# A nanobody against bacterial ribosomal protein uL23

The starting design is a 125-residue nanobody modelled against uL23, a protein of the bacterial large ribosomal subunit.

Target: MKDPRQVLRTLLISEKSLASRAKNNDYVFEVDRNANKIDIKNAIEKLYNVKVEKVMTMNNPGKQRRMGRYRPGYTPEWKKAIVKLAKDQKIQEFENL

Starting nanobody: QVQLVESGGGSVQAGGSLRLSCAASGYTALINALGWFRQAPGKEREGVAALDKLDGSTYYADSVKGRFTVSLDNAKNTVYLQMNSLKPEDTALYYCAATTYIRGASLDESDYQYWGQGTQVTVSA

This is the structural model for those sequences.
């Protein structure tokens, strides 16, 4: 099993992600680009002692600047995961501590 | 949306002690580790001490091991740096920082997304 703390990079917080947490009991993460859904599920369950119902992933392209003849500044592409927990589960570490 | 506010800086003679505090507020659930960094005039900012919120592990620069202790009051979301046996070379602006990276604590400033304004520590000979 991959190191869970290397599979997950950071929790993503926005108005949209907080609303989705309240409505759908899901959490949004940036994750290691090479992590698959199984890696992500296992990492969440091991680190936070919760049961994961579903993982969705998407690859977000790196940002490029459109500056005519200037060389673009790149941000790397990154992987996003939406992790839905089983009923009545919460990640206590991400409640206001 | 995390705010960090340092306090406890000041002037002390060599051999003395100070305790720095860093209060975290806002979306503190984002924080996986907190660290203390310092920057002396004309020098690069360097990691001093860090604490992992998930497992409680602590990390120290070699120059401060045995003299400095980092600790956390989870209930107050406040991290402390106890600085004992202070030396003139400890003189610096001390920053509190927080990382949202789940891999946790490090002494690498590039891992930290939230920073306080800094508190000055001056140690006279």
């Amino acid at each position: 099993m991959k190191d869970p703390r290397q599979v997950l990079r950071t929790l993503l917080i926005s108005e949209k992600s907080l609303a989705s947490r309240a409505k759908n009991n899901d959490y949004v993460f940036e994750v290691d680009r090479n992590a698959n859904k199984i890696d992500i599920k296992n990492a969440i369950e091991k680190l936070y002692n919760v049961k994961v119902e579903k993982v969705m992933t998407m690859n977000n392209p790196g940002k490029q600047r459109r500056m005519g003849r200037y060389r673009p500044g790149y941000t790397p592409e990154w992987k996003k995961a939406i992790v839905k927990l089983a009923k009545d589960q919460k990640i206590q570490e991400f409640e206001n501590l | 949306q995390v705010q960090l506010v340092e306090s406890g800086g000041g002037s002390v003679q060599a051999g003395g002690s100070l305790r720095l505090s860093c209060a975290a507020s806002g979306y503190t659930a984002l924080i996986n580790a907190l660290g203390w960094f310092r920057q002396a005039p004309g020098k690069e900012r360097e990691g001093v001490a860090a604490l992992d919120k998930l497992d409680g592990s602590t990390y120290y620069a070699d120059s401060v091991k045995g003299r400095f202790t980092v600790s956390l009051d989870n209930a107050k979301n406040t991290v402390y740096l106890q600085m004992n046996s202070l030396k003139p070379e400890d003189t610096a602006l001390y920053y509190c920082a927080a990382t949202t990276y789940i891999r946790g604590a490090s002494l690498d400033e590039s891992d930290y997304q939230y920073w306080g304004q800094g508190t000055q520590v001056t140690v006279s000979a």

Nothing here is measured in a laboratory: both the structures and the effects of mutations are computed. Numbering is sequential along each chain.

In the binder's CDR3, I102 rests against target L8, R9, T10 and F29, with backbone hydrogen bonds to R5 and R9. Binder T100 and R103 add hydrogen bonds to target T10 and R5, respectively. CDR2 engages target R5 through salt bridges from D52 and D55 and packing from L54. In CDR1, L30 lies against target L11 and I13.

Each step mutates the parent, meaning the best binder so far, and is judged against it.

## Step 1: L30F

L30F likely makes a far poorer binder than the parent. The leucine lies against target L11 and I13, whereas the mutant cannot be placed reliably. Phenylalanine is also hydrophobic, but its rigid ring may be too bulky here.

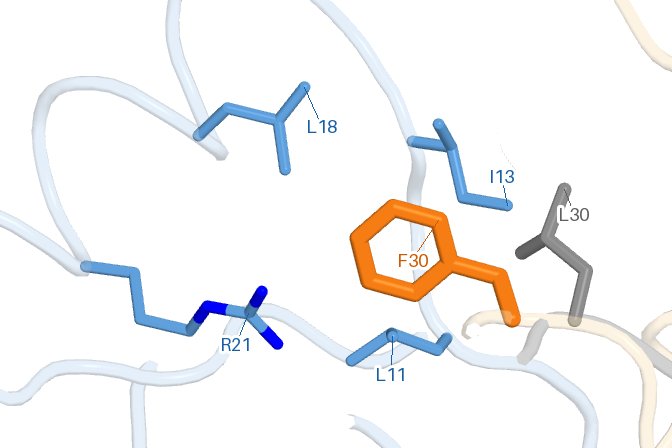
L30F near target L11, I13, L18 and R21, with the old side chain gray, the new one orange and target residues blue. These views use one predicted model apiece and draw its polar contacts as dashes; the discussion ignores those that don't recur across predictions.

## Step 2: I102Q

The short version for I102Q: likely much worse binding. No dependable docking geometry emerges. A polar amide is probably a poor substitute for the branched hydrocarbon that nestles against target L8, R9, T10 and F29.

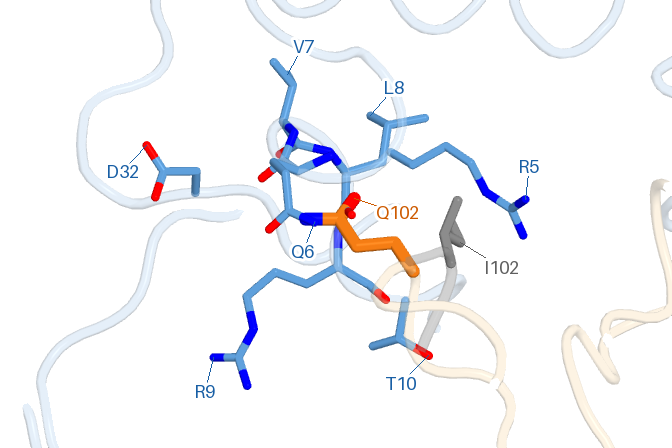
I102Q laid onto the parent's pose, with target residues including R5, L8, R9 and T10.

## Step 3: G26N

G26N is predicted to leave the nanobody less able to bind. Neither residue touches the target consistently. Binder L30 gains packing with target F94, and binder I102 with target R5, so the contacts do not explain the loss.

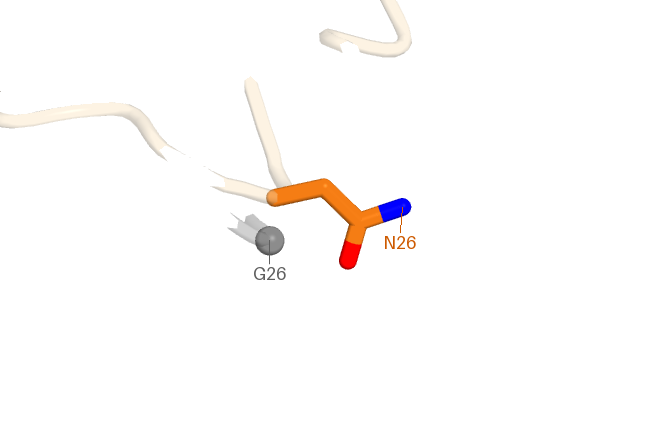
G26N, with no target residue close enough to draw.

## Step 4: L30E

After L30E, the binder is expected to show a large loss in affinity. Its position on the target becomes uncertain. Setting a carboxylate against nonpolar target L11 and I13 would plausibly strip water from the charge without compensation.

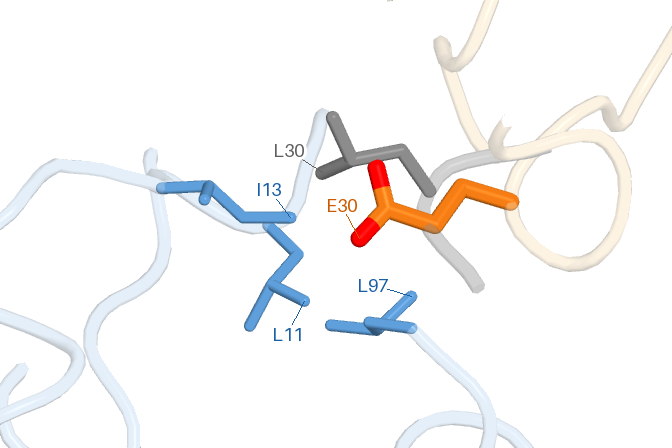
L30E near target L11, I13 and L97.

## Step 5: Y27N

The complex bearing Y27N is likely about as tight as the parent's. The tyrosine has no steady contact, and asparagine only grazes target L97. Binder A29 gains packing with that leucine while binder L30 loses target L11. The mutation is not kept.

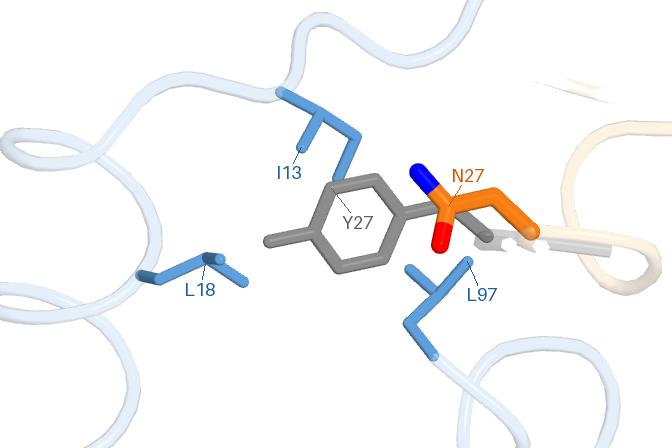
Y27N near target I13, L18 and L97.

## Step 6: L54Y

For binding, L54Y is predicted to be neutral. Tyrosine preserves the packing against target R5 and reaches L47, but binder D55 loses its salt bridge to R5. Gain and loss may cancel, and the parent stays.

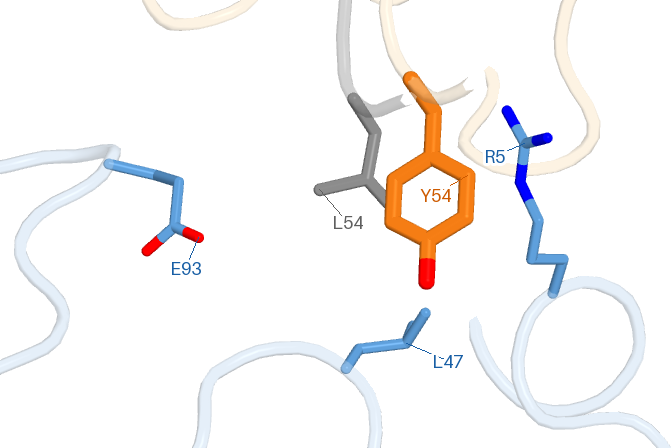
L54Y near target R5, L47 and E93.

## Step 7: K53R

K53R likely gives a far poorer binder. The charge is unchanged, and neither side chain holds a target contact. New packing elsewhere, of binder A29 and I102 against target L97 and R5 respectively, leaves the drop unexplained.

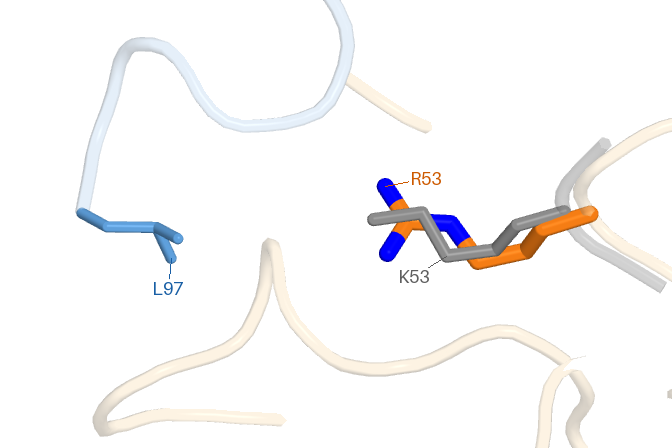
K53R near target L97.

## Step 8: T100I/Y101R

In short, T100I/Y101R likely means worse binding. Isoleucine trades threonine's hydrogen bonds with target T10 for packing. Arginine replaces a tyrosine that only brushes target R9 and T10, bringing a like charge near R9. Either change could be responsible.

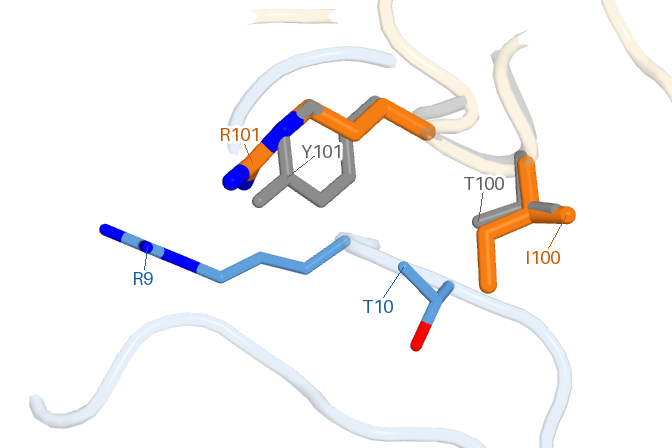
T100I/Y101R near target R9 and T10.

## Step 9: L30I

L30I is predicted to leave the nanobody better able to bind. Isoleucine keeps the contact with target I13 and gives up L11. Its different branching may suit this surface, though the contacts alone do not explain the gain. This variant becomes the parent.

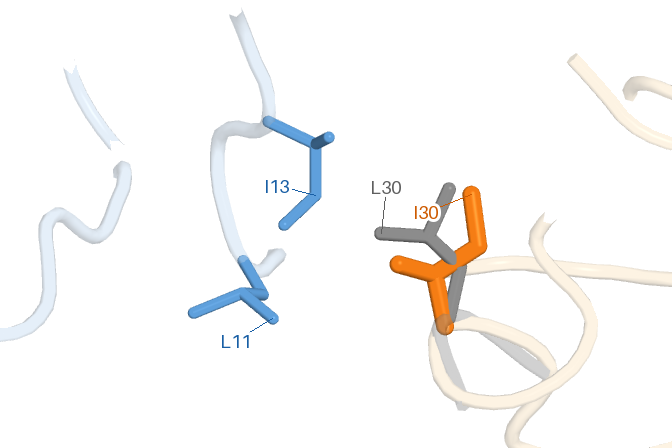
L30I near target L11 and I13.

## Step 10: A29L/D55Q

After A29L/D55Q, a large loss in affinity is expected. In the parent, A29 sits against target F94 and D55 pairs with target R5; the mutant has no reliable placement. Crowding by leucine and loss of the negative charge are both plausible causes, inseparable here.

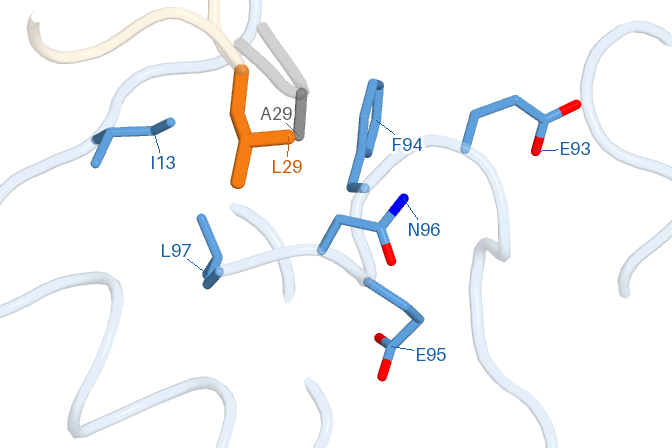
A29L near target residues including I13, F94 and L97.

## Step 11: Y101M

The complex bearing Y101M is likely much looser. In this parent, Y101 hydrogen-bonds to target R9, whereas methionine merely skims R9 and T10. A backbone hydrogen bond gained between binder R103 and target R5 apparently cannot compensate.

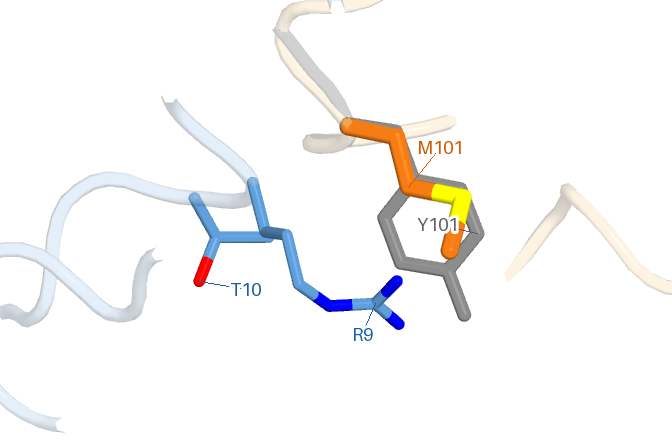
Y101M near target R9 and T10.

## Step 12: Y101N

For binding, Y101N is predicted to be strongly detrimental. The parent's arrangement, with tyrosine bonded to target R9, gives way to an uncertain one. Asparagine can also form hydrogen bonds, but may lack the reach or the ring surface.

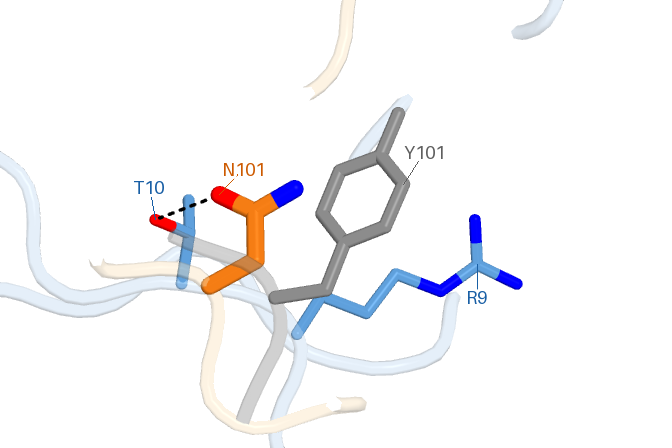
Y101N near target R9 and T10.

## Step 13: Y101I

Y101I likely produces a far poorer binder. No trustworthy complex emerges, and isoleucine has no polar side-chain group to offer target R9. Together, the replacements suggest that neither hydrophobic bulk nor polarity alone substitutes for tyrosine.

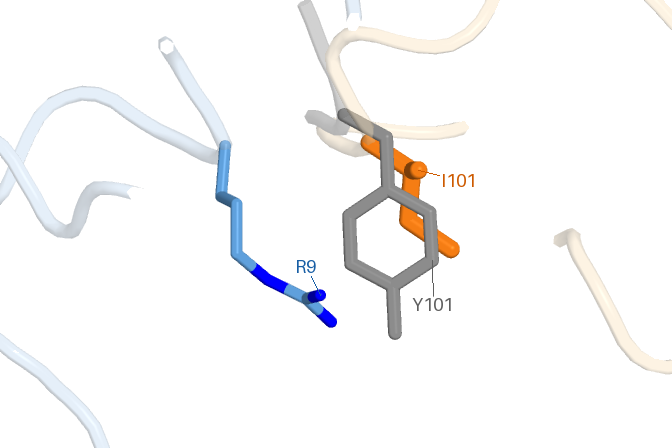
Y101I near target R9.

## Step 14: N32Q/T100K

The verdict on N32Q/T100K: likely better binding. Lysine packs against target T10, where this parent's threonine only grazes R9 and T10. Glutamine keeps asparagine's light touch on target F94 and also brushes Y48. Longer side chains may close small gaps, but neither mutation can be credited alone. Both join I30 in the new parent.

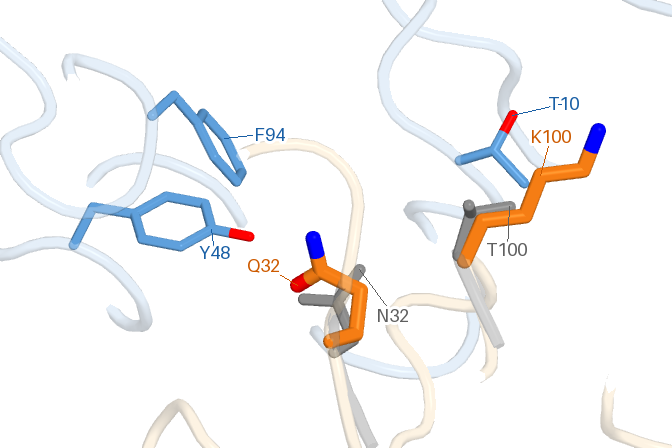
N32Q/T100K near target T10, Y48 and F94.

## Step 15: L54A

L54A is predicted to leave the nanobody far less able to bind. The parent's leucine contacts target R5, L47, Y48 and E93, while the mutant finds no convincing position. Since tyrosine is tolerated in an earlier parent, alanine is probably too small to cover this patch.

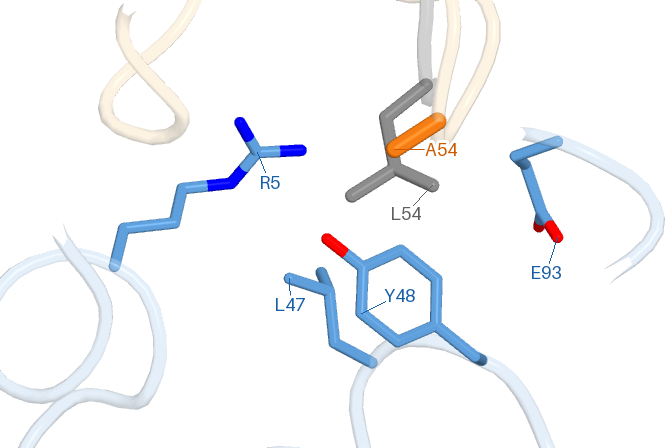
L54A near target R5, L47, Y48 and E93.

## Step 16: I30L

After I30L, the binder is expected to gain affinity. Both isomers rest against target I13, and the only new contact puts binder R103 near the like-charged target R9, which does not explain the gain. The reversal of step 9 suggests that the preferred isomer depends on its surroundings, now including binder Q32 and K100. Leucine is carried forward.

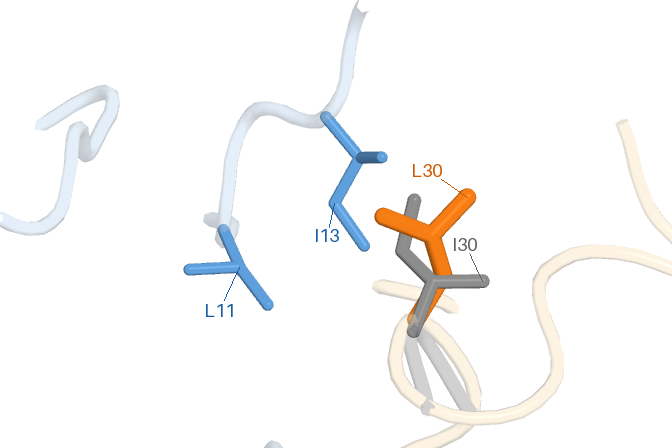
I30L near target L11 and I13.

## Step 17: T28R/I102V

The complex bearing T28R/I102V is likely much looser than the parent's. Arginine loses threonine's packing against target L97 and scarcely reaches N96. Valine keeps the backbone hydrogen bonds and packs against target R5, L8 and R9, but loses T10 and F29. Lost packing at either site may be the cause, and neither mutation is kept.

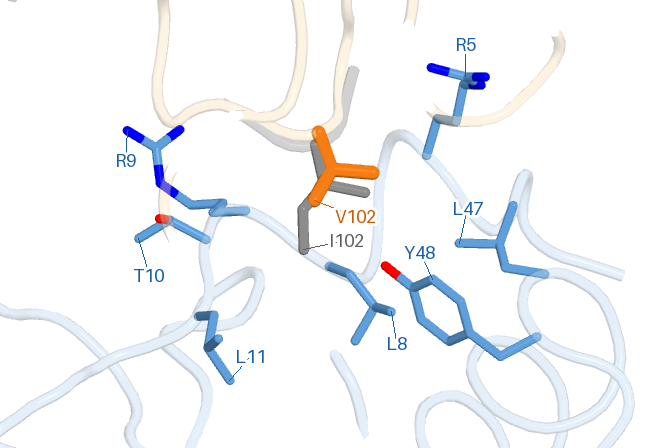
I102V near target residues including R5, L8, R9 and T10.

## The resulting design: N32Q/T100K

The best design comes from step 16 and is predicted to bind far better than the start, with a confidently modelled interface. With L30 restored, it differs only by N32Q/T100K.

Final nanobody: QVQLVESGGGSVQAGGSLRLSCAASGYTALIQALGWFRQAPGKEREGVAALDKLDGSTYYADSVKGRFTVSLDNAKNTVYLQMNSLKPEDTALYYCAATKYIRGASLDESDYQYWGQGTQVTVSA

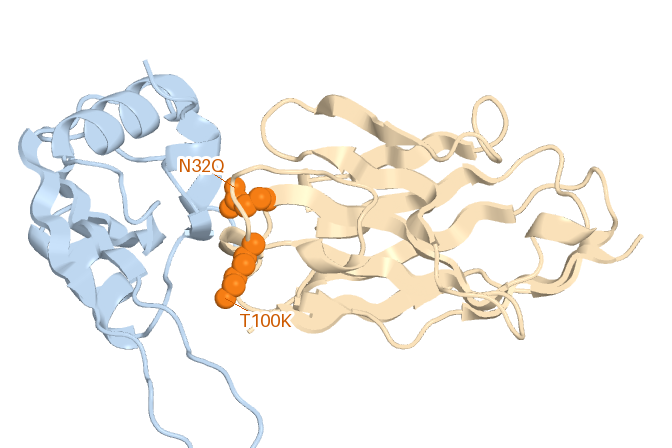
The whole final complex, with the target pale blue, the binder pale orange and the N32Q/T100K side chains as orange spheres.

## What uL23 wants from a binder

The predictions favor a CDR3 that hydrogen-bonds through backbone groups to target R5 and R9, with I102 reaching T10 and F29. Beside it, they favor tyrosine at binder position 101, and K100 against target T10 in combination with binder Q32.

Around target R5, the favored design keeps two carboxylates, D52 and D55, and a large side chain at 54, where leucine and tyrosine fare alike when compared. Target I13 suits leucine or isoleucine at binder position 30, depending on background, while the binder's small T28 and A29 lie against target L97 and F94.

The predictions disfavor phenylalanine or glutamate at binder position 30, alanine at 54, glutamine at 102, and methionine, asparagine or isoleucine at 101. They also favor retaining binder G26 and K53: a residue without a steady target contact is not necessarily free to change.